# Tuning an antibody against an HTH cro/C1-type domain-containing protein

The target was an HTH cro/C1-type domain-containing protein.

Target sequence: MMKSHPHPGELLREDVLLPLGIEVTDAAQRLGMSRTALSRVINGHAGISPDLAIRLERAGVSTARFWMALQTNYELSRAEQRGQPAVQRLQAA

Starting antibody Fv, numbered sequentially along each chain: VH: QVQLVQSGAEVKKPGSSVKVSCKASGGSLVFMAISWVRQAPGQGLEYLGWIALNDGETKYNEKFKGRVTITADKSTSTAYMELSSLRSEDTAVYYCARTVVIGGEIVSAFDYWGQGTMVTVSS VL: DVVMTQSPLSLPVTLGQPASISCRSSQSLLDSDGSTDLYWFQQRPGQSPRRLIYKVSKRDSGVPDRFSGSGSGTDFTLKISRVEAEDVGVYYCMQYRGNPLTFGQGTKLEIK

A model of the two together, with the target as the first chain:
Amino acid sequence: MMKSHPHPGELLREDVLLPLGIEVTDAAQRLGMSRTALSRVINGHAGISPDLAIRLERAGVSTARFWMALQTNYELSRAEQRGQPAVQRLQAA
Amino acid sequence: QVQLVQSGAEVKKPGSSVKVSCKASGGSLVFMAISWVRQAPGQGLEYLGWIALNDGETKYNEKFKGRVTITADKSTSTAYMELSSLRSEDTAVYYCARTVVIGGEIVSAFDYWGQGTMVTVSS
Amino acid sequence: DVVMTQSPLSLPVTLGQPASISCRSSQSLLDSDGSTDLYWFQQRPGQSPRRLIYKVSKRDSGVPDRFSGSGSGTDFTLKISRVEAEDVGVYYCMQYRGNPLTFGQGTKLEIK
Repeated sequence: MMKSHPHPGELLREDVLLPLGIEVTDAAQRLGMSRTALSRVINGHAGISPDLAIRLERAGVSTARFWMALQTNYELSRAEQRGQPAVQRLQAA
Repeated sequence: QVQLVQSGAEVKKPGSSVKVSCKASGGSLVFMAISWVRQAPGQGLEYLGWIALNDGETKYNEKFKGRVTITADKSTSTAYMELSSLRSEDTAVYYCARTVVIGGEIVSAFDYWGQGTMVTVSS
Repeated sequence: DVVMTQSPLSLPVTLGQPASISCRSSQSLLDSDGSTDLYWFQQRPGQSPRRLIYKVSKRDSGVPDRFSGSGSGTDFTLKISRVEAEDVGVYYCMQYRGNPLTFGQGTKLEIK
């Protein structure tokens, strides 16, 4: 089954770093961040920040807007899965 | 772990067209492209082109431009390769293979292959 | 087109002995970022090709460590340290730095 809203950090690991053959330590160095911070992102424990999205674009990996859209779509999907309380309309039908 | 499953063998007459399918499962569509490669009996491998499953972007080997059309159905994760004006020298096994494409550029190629589809063109 | 030339085209090898396959490109495969887009594939009789080596020297998952890749620029080598019966097949090098992506003509490895 194809994932429709994968975690963006796991996508970065699986579809960018692994296929390029880049180790986490090397990737973190090139992206100007600590290995620990990058590790949290690629293991799904942190989201892709706007700063990281910009750095990915400058590193030649898609666009910052693309990464931010992935992050947004993931978060919305998770929020839908958690469910929402009953919500009353702010506007008459 | 991506799997690619292709449609069955075809026997075609010269001048006709063939359309081969390749269904992907596993992984994510986001950067997935499907490349097409063929191999005539006893011959080497020849690249035809690719399509990105997420947005439909294509790139073709210029040798086949005008005869090959590569399309995709994102909802079924399936790529199609159609070769028109078939000739006997188009007899080959047609493979699909997964390619990672970012921003129109290949990042990694052919890490997963379909089982191949034999297309025989004879009168 | 970037022409990929393999040598030898036929390679009979005694079981347990090393094998070496050369691949030369008509132009440098070194990219501006220092990477080199040179791949090796194995095709066993009657099977689909299988990627063995990516980026010159990196083994794919599940590929035995008796396979190794090396080289730079225009000259590349695939080595098998000790050939086993399961290694019979045709080996292809491939590049995708130039457009279109191209393969070598193949090297048929046989057990003699």

All structures and binding outcomes here are computed predictions, with no affinity measurements behind them.

## 1. Heavy-chain Gly26

Methionine in place of heavy-chain Gly26 was predicted to be tolerated, leaving binding about the same. This CDR-H1 glycine had no consistent target contact, and methionine only grazed the target's Met1 and Met2, apparently too little to matter. The starting design remained the baseline.

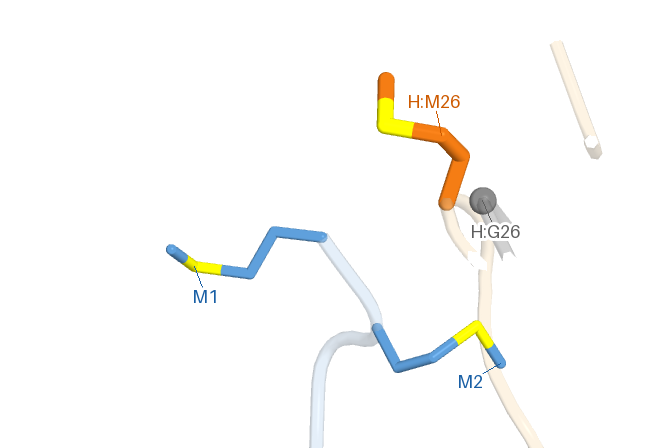
Methionine in place of heavy-chain Gly26, with the old residue gray, the new one orange, and target Met1 and Met2 blue. Throughout, dashed lines are the polar contacts of just the one model drawn; some don't hold up in repeat predictions, and the text doesn't count them.

## 2. Heavy-chain Ser108

Tryptophan in place of heavy-chain Ser108 was predicted to weaken binding. The CDR-H3 serine had rested against target Pro19, whereas the variant could not be placed reliably on the target. The site may lack room for a bulky ring, and serine stayed.

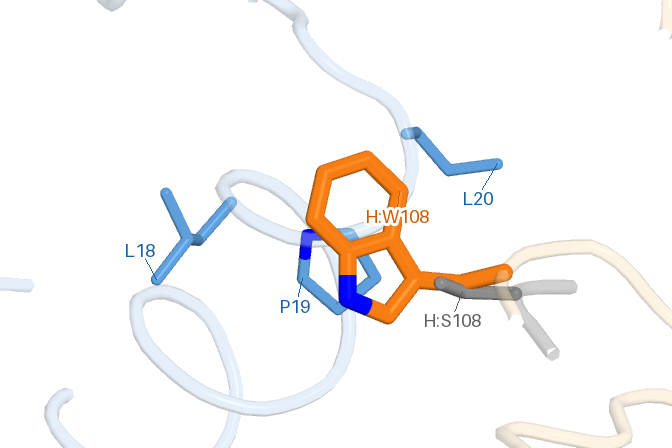
Tryptophan in place of heavy-chain Ser108, with target Leu18, Pro19 and Leu20.

## 3. Heavy-chain Ile102

Serine in place of heavy-chain Ile102 brought a predicted loss. Isoleucine had packed against target Val61 from CDR-H3. The new complex was too uncertain to interpret, but a small polar residue plausibly gave up that hydrophobic contact. Isoleucine was retained.

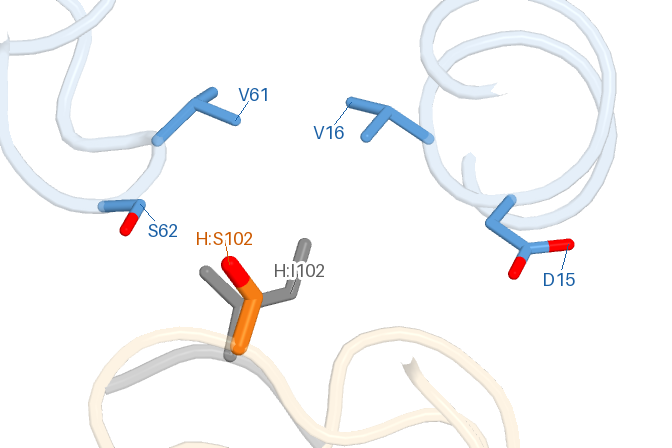
Serine in place of heavy-chain Ile102, overlaid on the earlier design's pose, with target Val16, Val61 and Ser62.

## 4. Heavy-chain Phe31

Histidine in place of heavy-chain Phe31 was computed to be unfavorable and was dropped. In CDR-H1, phenylalanine had nestled against the target's Leu11, Val16, Phe66 and Trp67. No dependable binding mode emerged with histidine, whose smaller, more polar ring probably suited this oily patch less well.

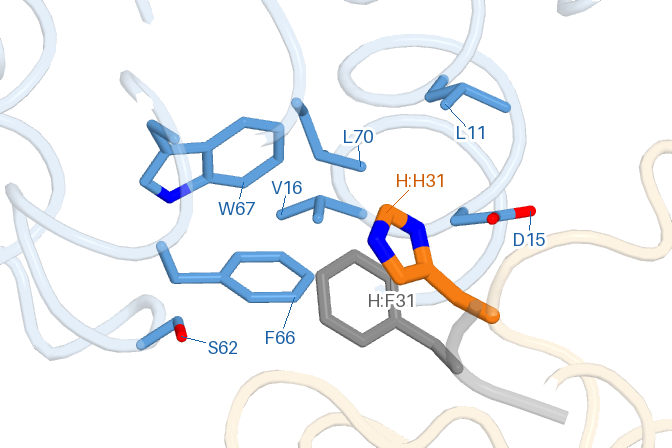
Histidine in place of heavy-chain Phe31, with target Leu11, Val16, Phe66 and Trp67.

## 5. Heavy-chain Val100

Histidine in place of heavy-chain Val100 was predicted to strengthen binding. The CDR-H3 valine had leaned on target Pro19. Histidine kept that contact while packing against target Asp15 and hydrogen-bonding to it, which valine's hydrocarbon side chain cannot do. Light-chain Lys55 also came to rest on target Leu20. A polar partner for the aspartate likely helped, and this design became the baseline.

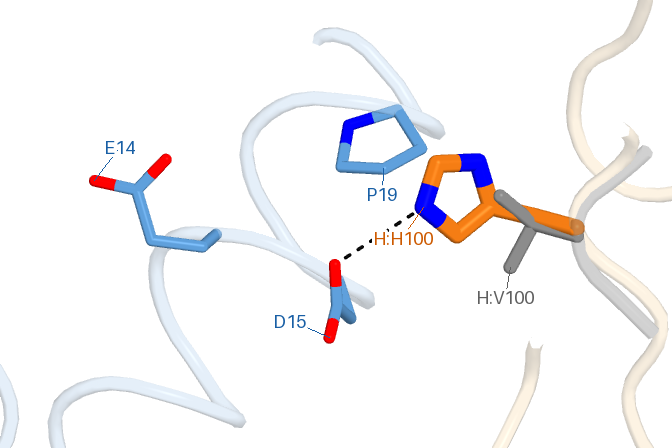
Histidine in place of heavy-chain Val100, with target Glu14, Asp15 and Pro19.

## 6. Heavy-chain Leu29 and light-chain Tyr54

Isoleucine in place of heavy-chain Leu29, together with phenylalanine in place of light-chain Tyr54, produced a large predicted gain. In CDR-H1, isoleucine touched target Met2 as leucine had. In the light-chain framework, tyrosine's hydrogen bond to the target's Leu18 backbone disappeared, and phenylalanine lay against target Gly21. Heavy-chain Ile102 additionally reached target Ser62.

These modest shifts did not clearly explain so large an effect, and neither substitution could be credited alone. Both joined the baseline.

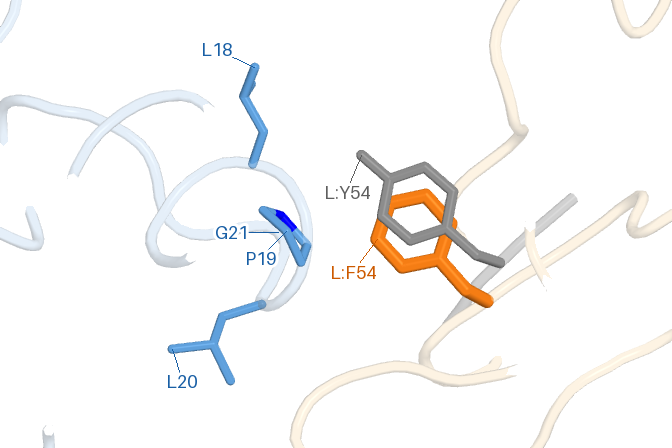
Phenylalanine in place of light-chain Tyr54, with target Leu18 through Gly21.

## 7. Heavy-chain Phe31 and His100

Methionine in place of heavy-chain Phe31 and arginine in place of heavy-chain His100 were predicted to impair binding severely. Methionine kept the target's Val16, Phe66 and Trp67 and added Asp15, but lost Leu11 and Ser62. Arginine still packed against target Asp15 and Pro19, forming a salt bridge to Asp15 and a hydrogen bond to the Glu14 backbone. Heavy-chain Ser77 lost target Met2.

The attractive charge pairing was evidently no guarantee of improvement, although either substitution could have caused the loss. Neither was kept.

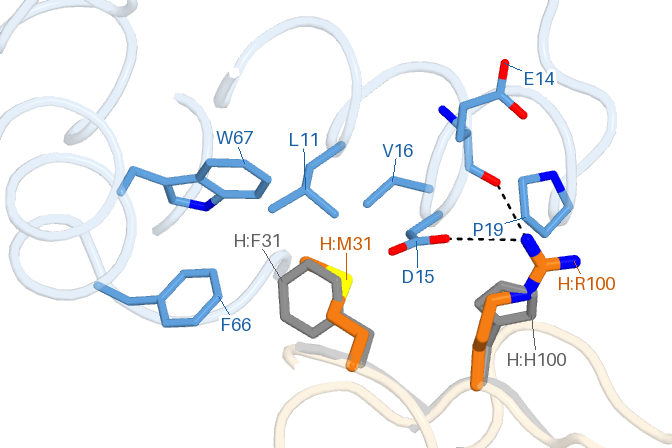
Methionine and arginine in place of heavy-chain Phe31 and His100, with target Leu11, Glu14, Asp15, Phe66 and Trp67.

## 8. Heavy-chain Ser28

Valine in place of heavy-chain Ser28 led to a predicted loss. The CDR-H1 serine had merely brushed the target's Met2, Pro6, Leu11 and Asp15, while valine settled against Lys3, Pro6 and Leu11. However, heavy-chain Val30 lost target Leu70, and heavy-chain Ile102 lost target Ser62. Closer local packing may have shifted other parts of the interface. Serine stayed.

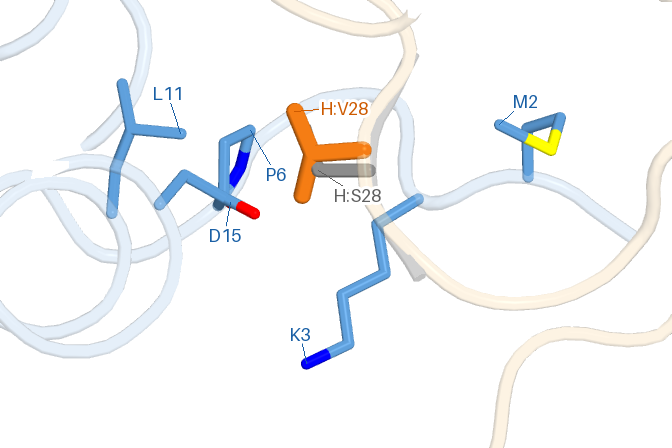
Valine in place of heavy-chain Ser28, with target Lys3, Pro6 and Leu11.

## 9. Heavy-chain Gly26 and light-chain Asp33

Tryptophan in place of both heavy-chain Gly26 and light-chain Asp33 was computed to be unfavorable. The heavy-chain ring packed against target Met1, which glycine had only skimmed. The light-chain ring, in CDR-L1, reached target Leu20, where aspartate had made no lasting contact. Heavy-chain Phe31 gained target Asp15, but heavy-chain Val30 again lost target Leu70. The added bulk may have disturbed the existing fit, and the baseline stood.

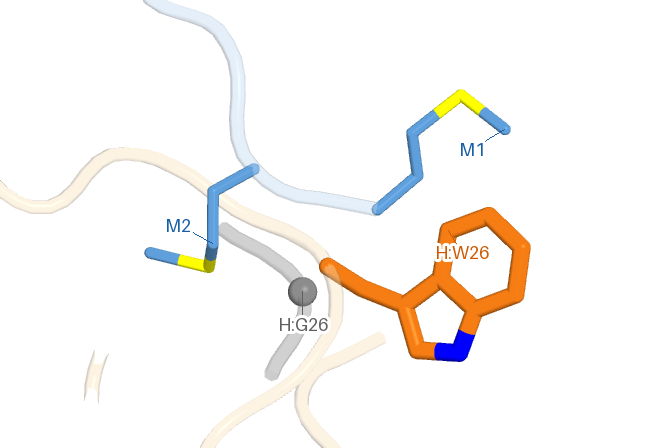
Tryptophan in place of heavy-chain Gly26, with target Met1 and Met2.

## 10. Heavy-chain His100

Valine in place of heavy-chain His100 was predicted to weaken binding greatly. This reversal removed the hydrogen bond to target Asp15 and left only glancing contact with Asp15 and Pro19. Heavy-chain Phe31 also lost target Val16, and heavy-chain Ser77 lost target Met2. Histidine thus appeared to steady the wider interface, and it was retained.

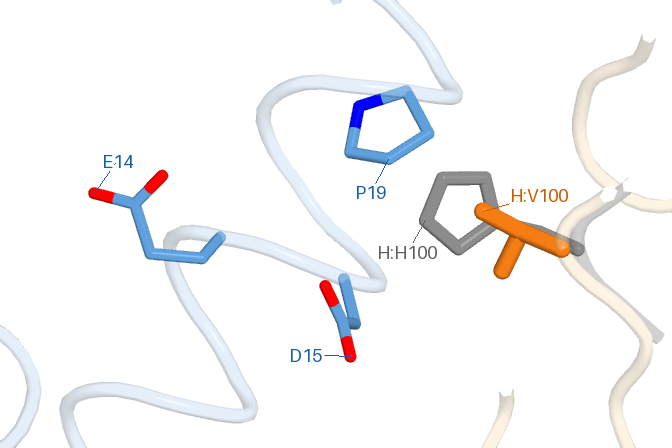
Valine in place of heavy-chain His100, with target Glu14, Asp15 and Pro19.

## 11. Light-chain Lys55

Tryptophan in place of light-chain Lys55 was predicted to be highly damaging. The CDR-L2 lysine had made only faint contact with target Leu20, and the variant yielded no trustworthy bound structure, so the contacts left the size of the loss unexplained. Lysine stayed.

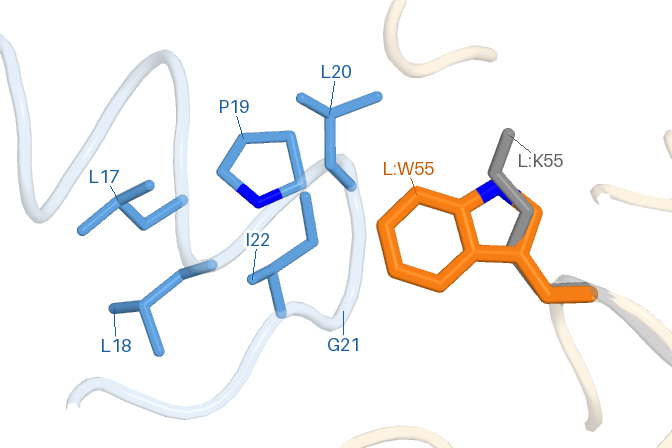
Tryptophan in place of light-chain Lys55, overlaid on the earlier design's pose, with target Leu17 through Ile22.

## 12. Heavy-chain His100 and Ser108

Lysine in place of heavy-chain His100, with methionine in place of heavy-chain Ser108, gave a large predicted loss and was discarded. Both original residues had packed against target Pro19, with histidine also hydrogen-bonding to target Asp15. The variant's placement was uncertain. Long, flexible side chains may have fitted poorly here, though their separate effects were unknown.

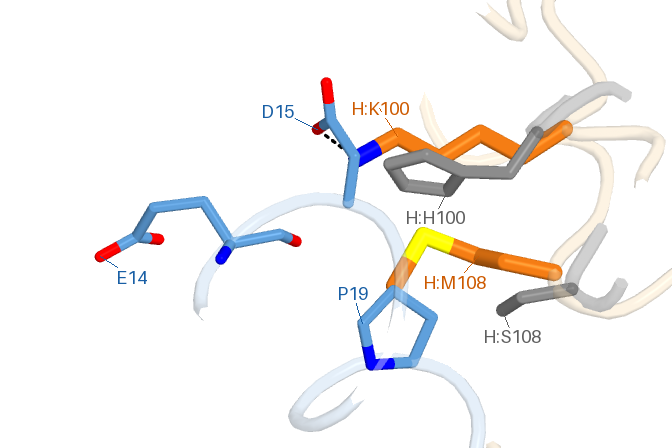
Lysine and methionine in place of heavy-chain His100 and Ser108, with target Glu14, Asp15 and Pro19.

## 13. Heavy-chain Gly26

Isoleucine in place of heavy-chain Gly26 was predicted to impair binding. Glycine had lightly touched target Met1 and Met2, whereas isoleucine found no stable partner. Since methionine had been tolerated on an earlier baseline, branching near the backbone may have mattered more than size. Glycine remained.

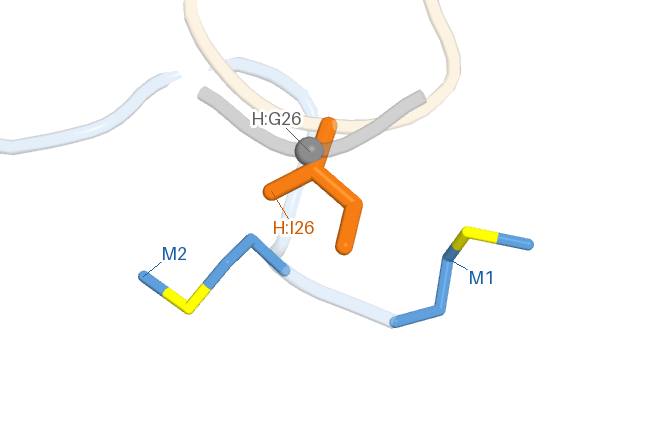
Isoleucine in place of heavy-chain Gly26, with target Met1 and Met2.

## 14. Heavy-chain Gly27 and Ile102

Serine in place of heavy-chain Gly27 and glutamine in place of heavy-chain Ile102 were computed to be strongly unfavorable. The CDR-H1 glycine had shared a backbone-to-backbone hydrogen bond with target Lys3, while isoleucine had contacted target Val16, Val61 and Ser62. The variant could not be modelled convincingly on the target. An altered loop shape or lost hydrophobic packing could each have contributed, and neither substitution was adopted.

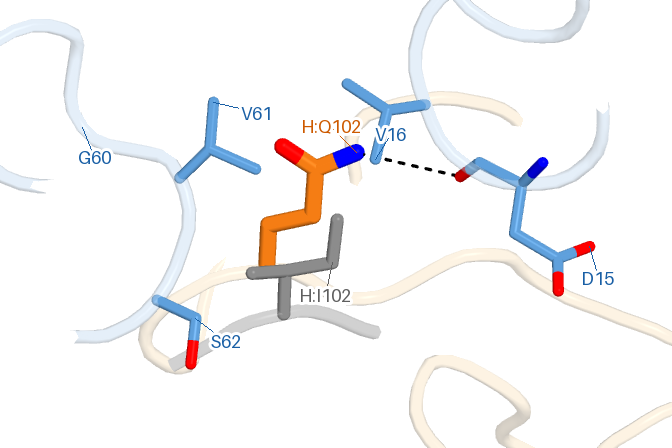
Glutamine in place of heavy-chain Ile102, with target Val16, Val61 and Ser62.

## 15. Light-chain Phe54

Isoleucine in place of light-chain Phe54 caused a steep predicted loss. Phenylalanine had covered target Gly21, but isoleucine made no persistent contact, and light-chain Lys58 lost its packing there too. Glycine leaves its backbone exposed, which probably suited a flat ring better than a shorter, branched side chain. Phenylalanine was kept.

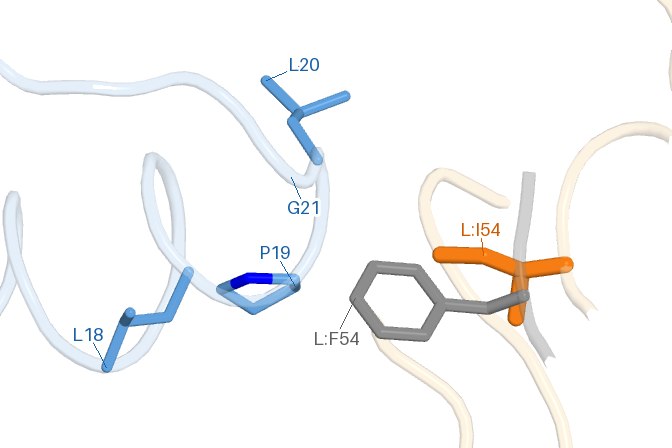
Isoleucine in place of light-chain Phe54, with target Leu18 through Gly21.

## 16. Heavy-chain Val107

Isoleucine in place of heavy-chain Val107 was predicted to improve binding. Both residues packed against target Leu20 from CDR-H3. With no new partner to explain the gain, the extra carbon may simply have filled the space more snugly. The substitution was carried forward.

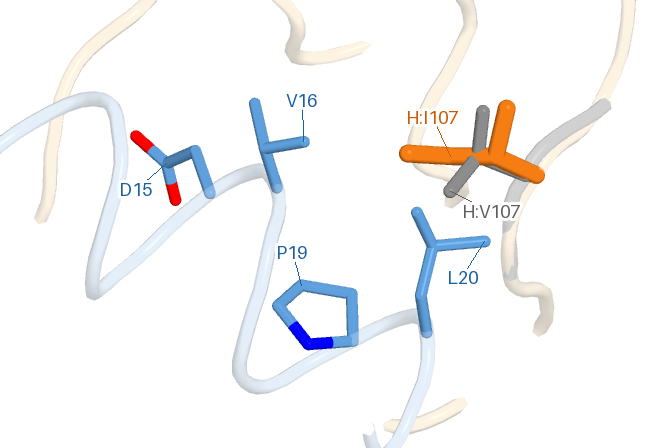
Isoleucine in place of heavy-chain Val107, with target Pro19 and Leu20.

## The best design and its lessons

Design 16 ranked highest, with a large predicted gain over the start. It carried heavy-chain Ile29, His100 and Ile107, plus light-chain Phe54.

Final sequence: VH: QVQLVQSGAEVKKPGSSVKVSCKASGGSIVFMAISWVRQAPGQGLEYLGWIALNDGETKYNEKFKGRVTITADKSTSTAYMELSSLRSEDTAVYYCARTHVIGGEIISAFDYWGQGTMVTVSS VL: DVVMTQSPLSLPVTLGQPASISCRSSQSLLDSDGSTDLYWFQQRPGQSPRRLIFKVSKRDSGVPDRFSGSGSGTDFTLKISRVEAEDVGVYYCMQYRGNPLTFGQGTKLEIK

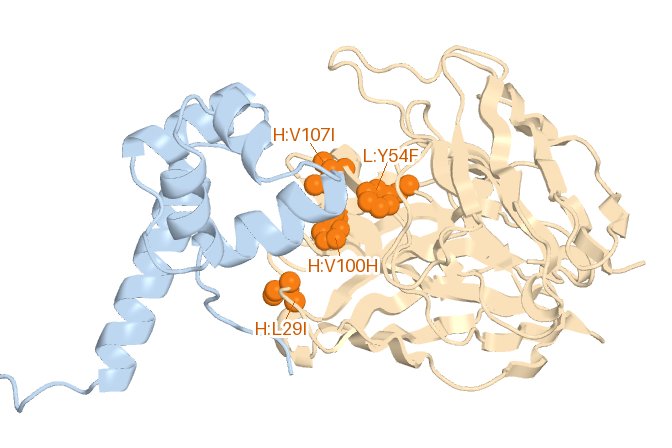
The final complex, with the target pale blue, the antibody pale orange, and side chains that differ from the start as orange spheres.

The predictions favored hydrophobic side chains on the target's nonpolar surfaces. Heavy-chain Phe31 covered target Leu11, Val16, Phe66 and Trp67, with heavy-chain Val30 alongside reaching target Leu70. Heavy-chain Ile102 met target Val61 and Ser62, and heavy-chain Ile107 met target Leu20.

They also favored heavy-chain His100 as a hydrogen-bonding partner for target Asp15, the small heavy-chain Ser108 beside target Pro19, and the aromatic light-chain Phe54 over target Gly21. Heavy-chain Gly27 and light-chain Lys58 added hydrogen bonds to the target's backbone at Lys3 and Gly21, respectively.

The predictions argued against polar replacements for heavy-chain Phe31 or Ile102, branching near the backbone at heavy-chain positions 26 and 28, and tryptophan at heavy-chain 108 or light-chain 55. Long, positively charged residues at heavy-chain 100 also fared poorly, though they were tried only alongside other substitutions. Overall, preserving the existing fit was favored over adding contacts at its edges.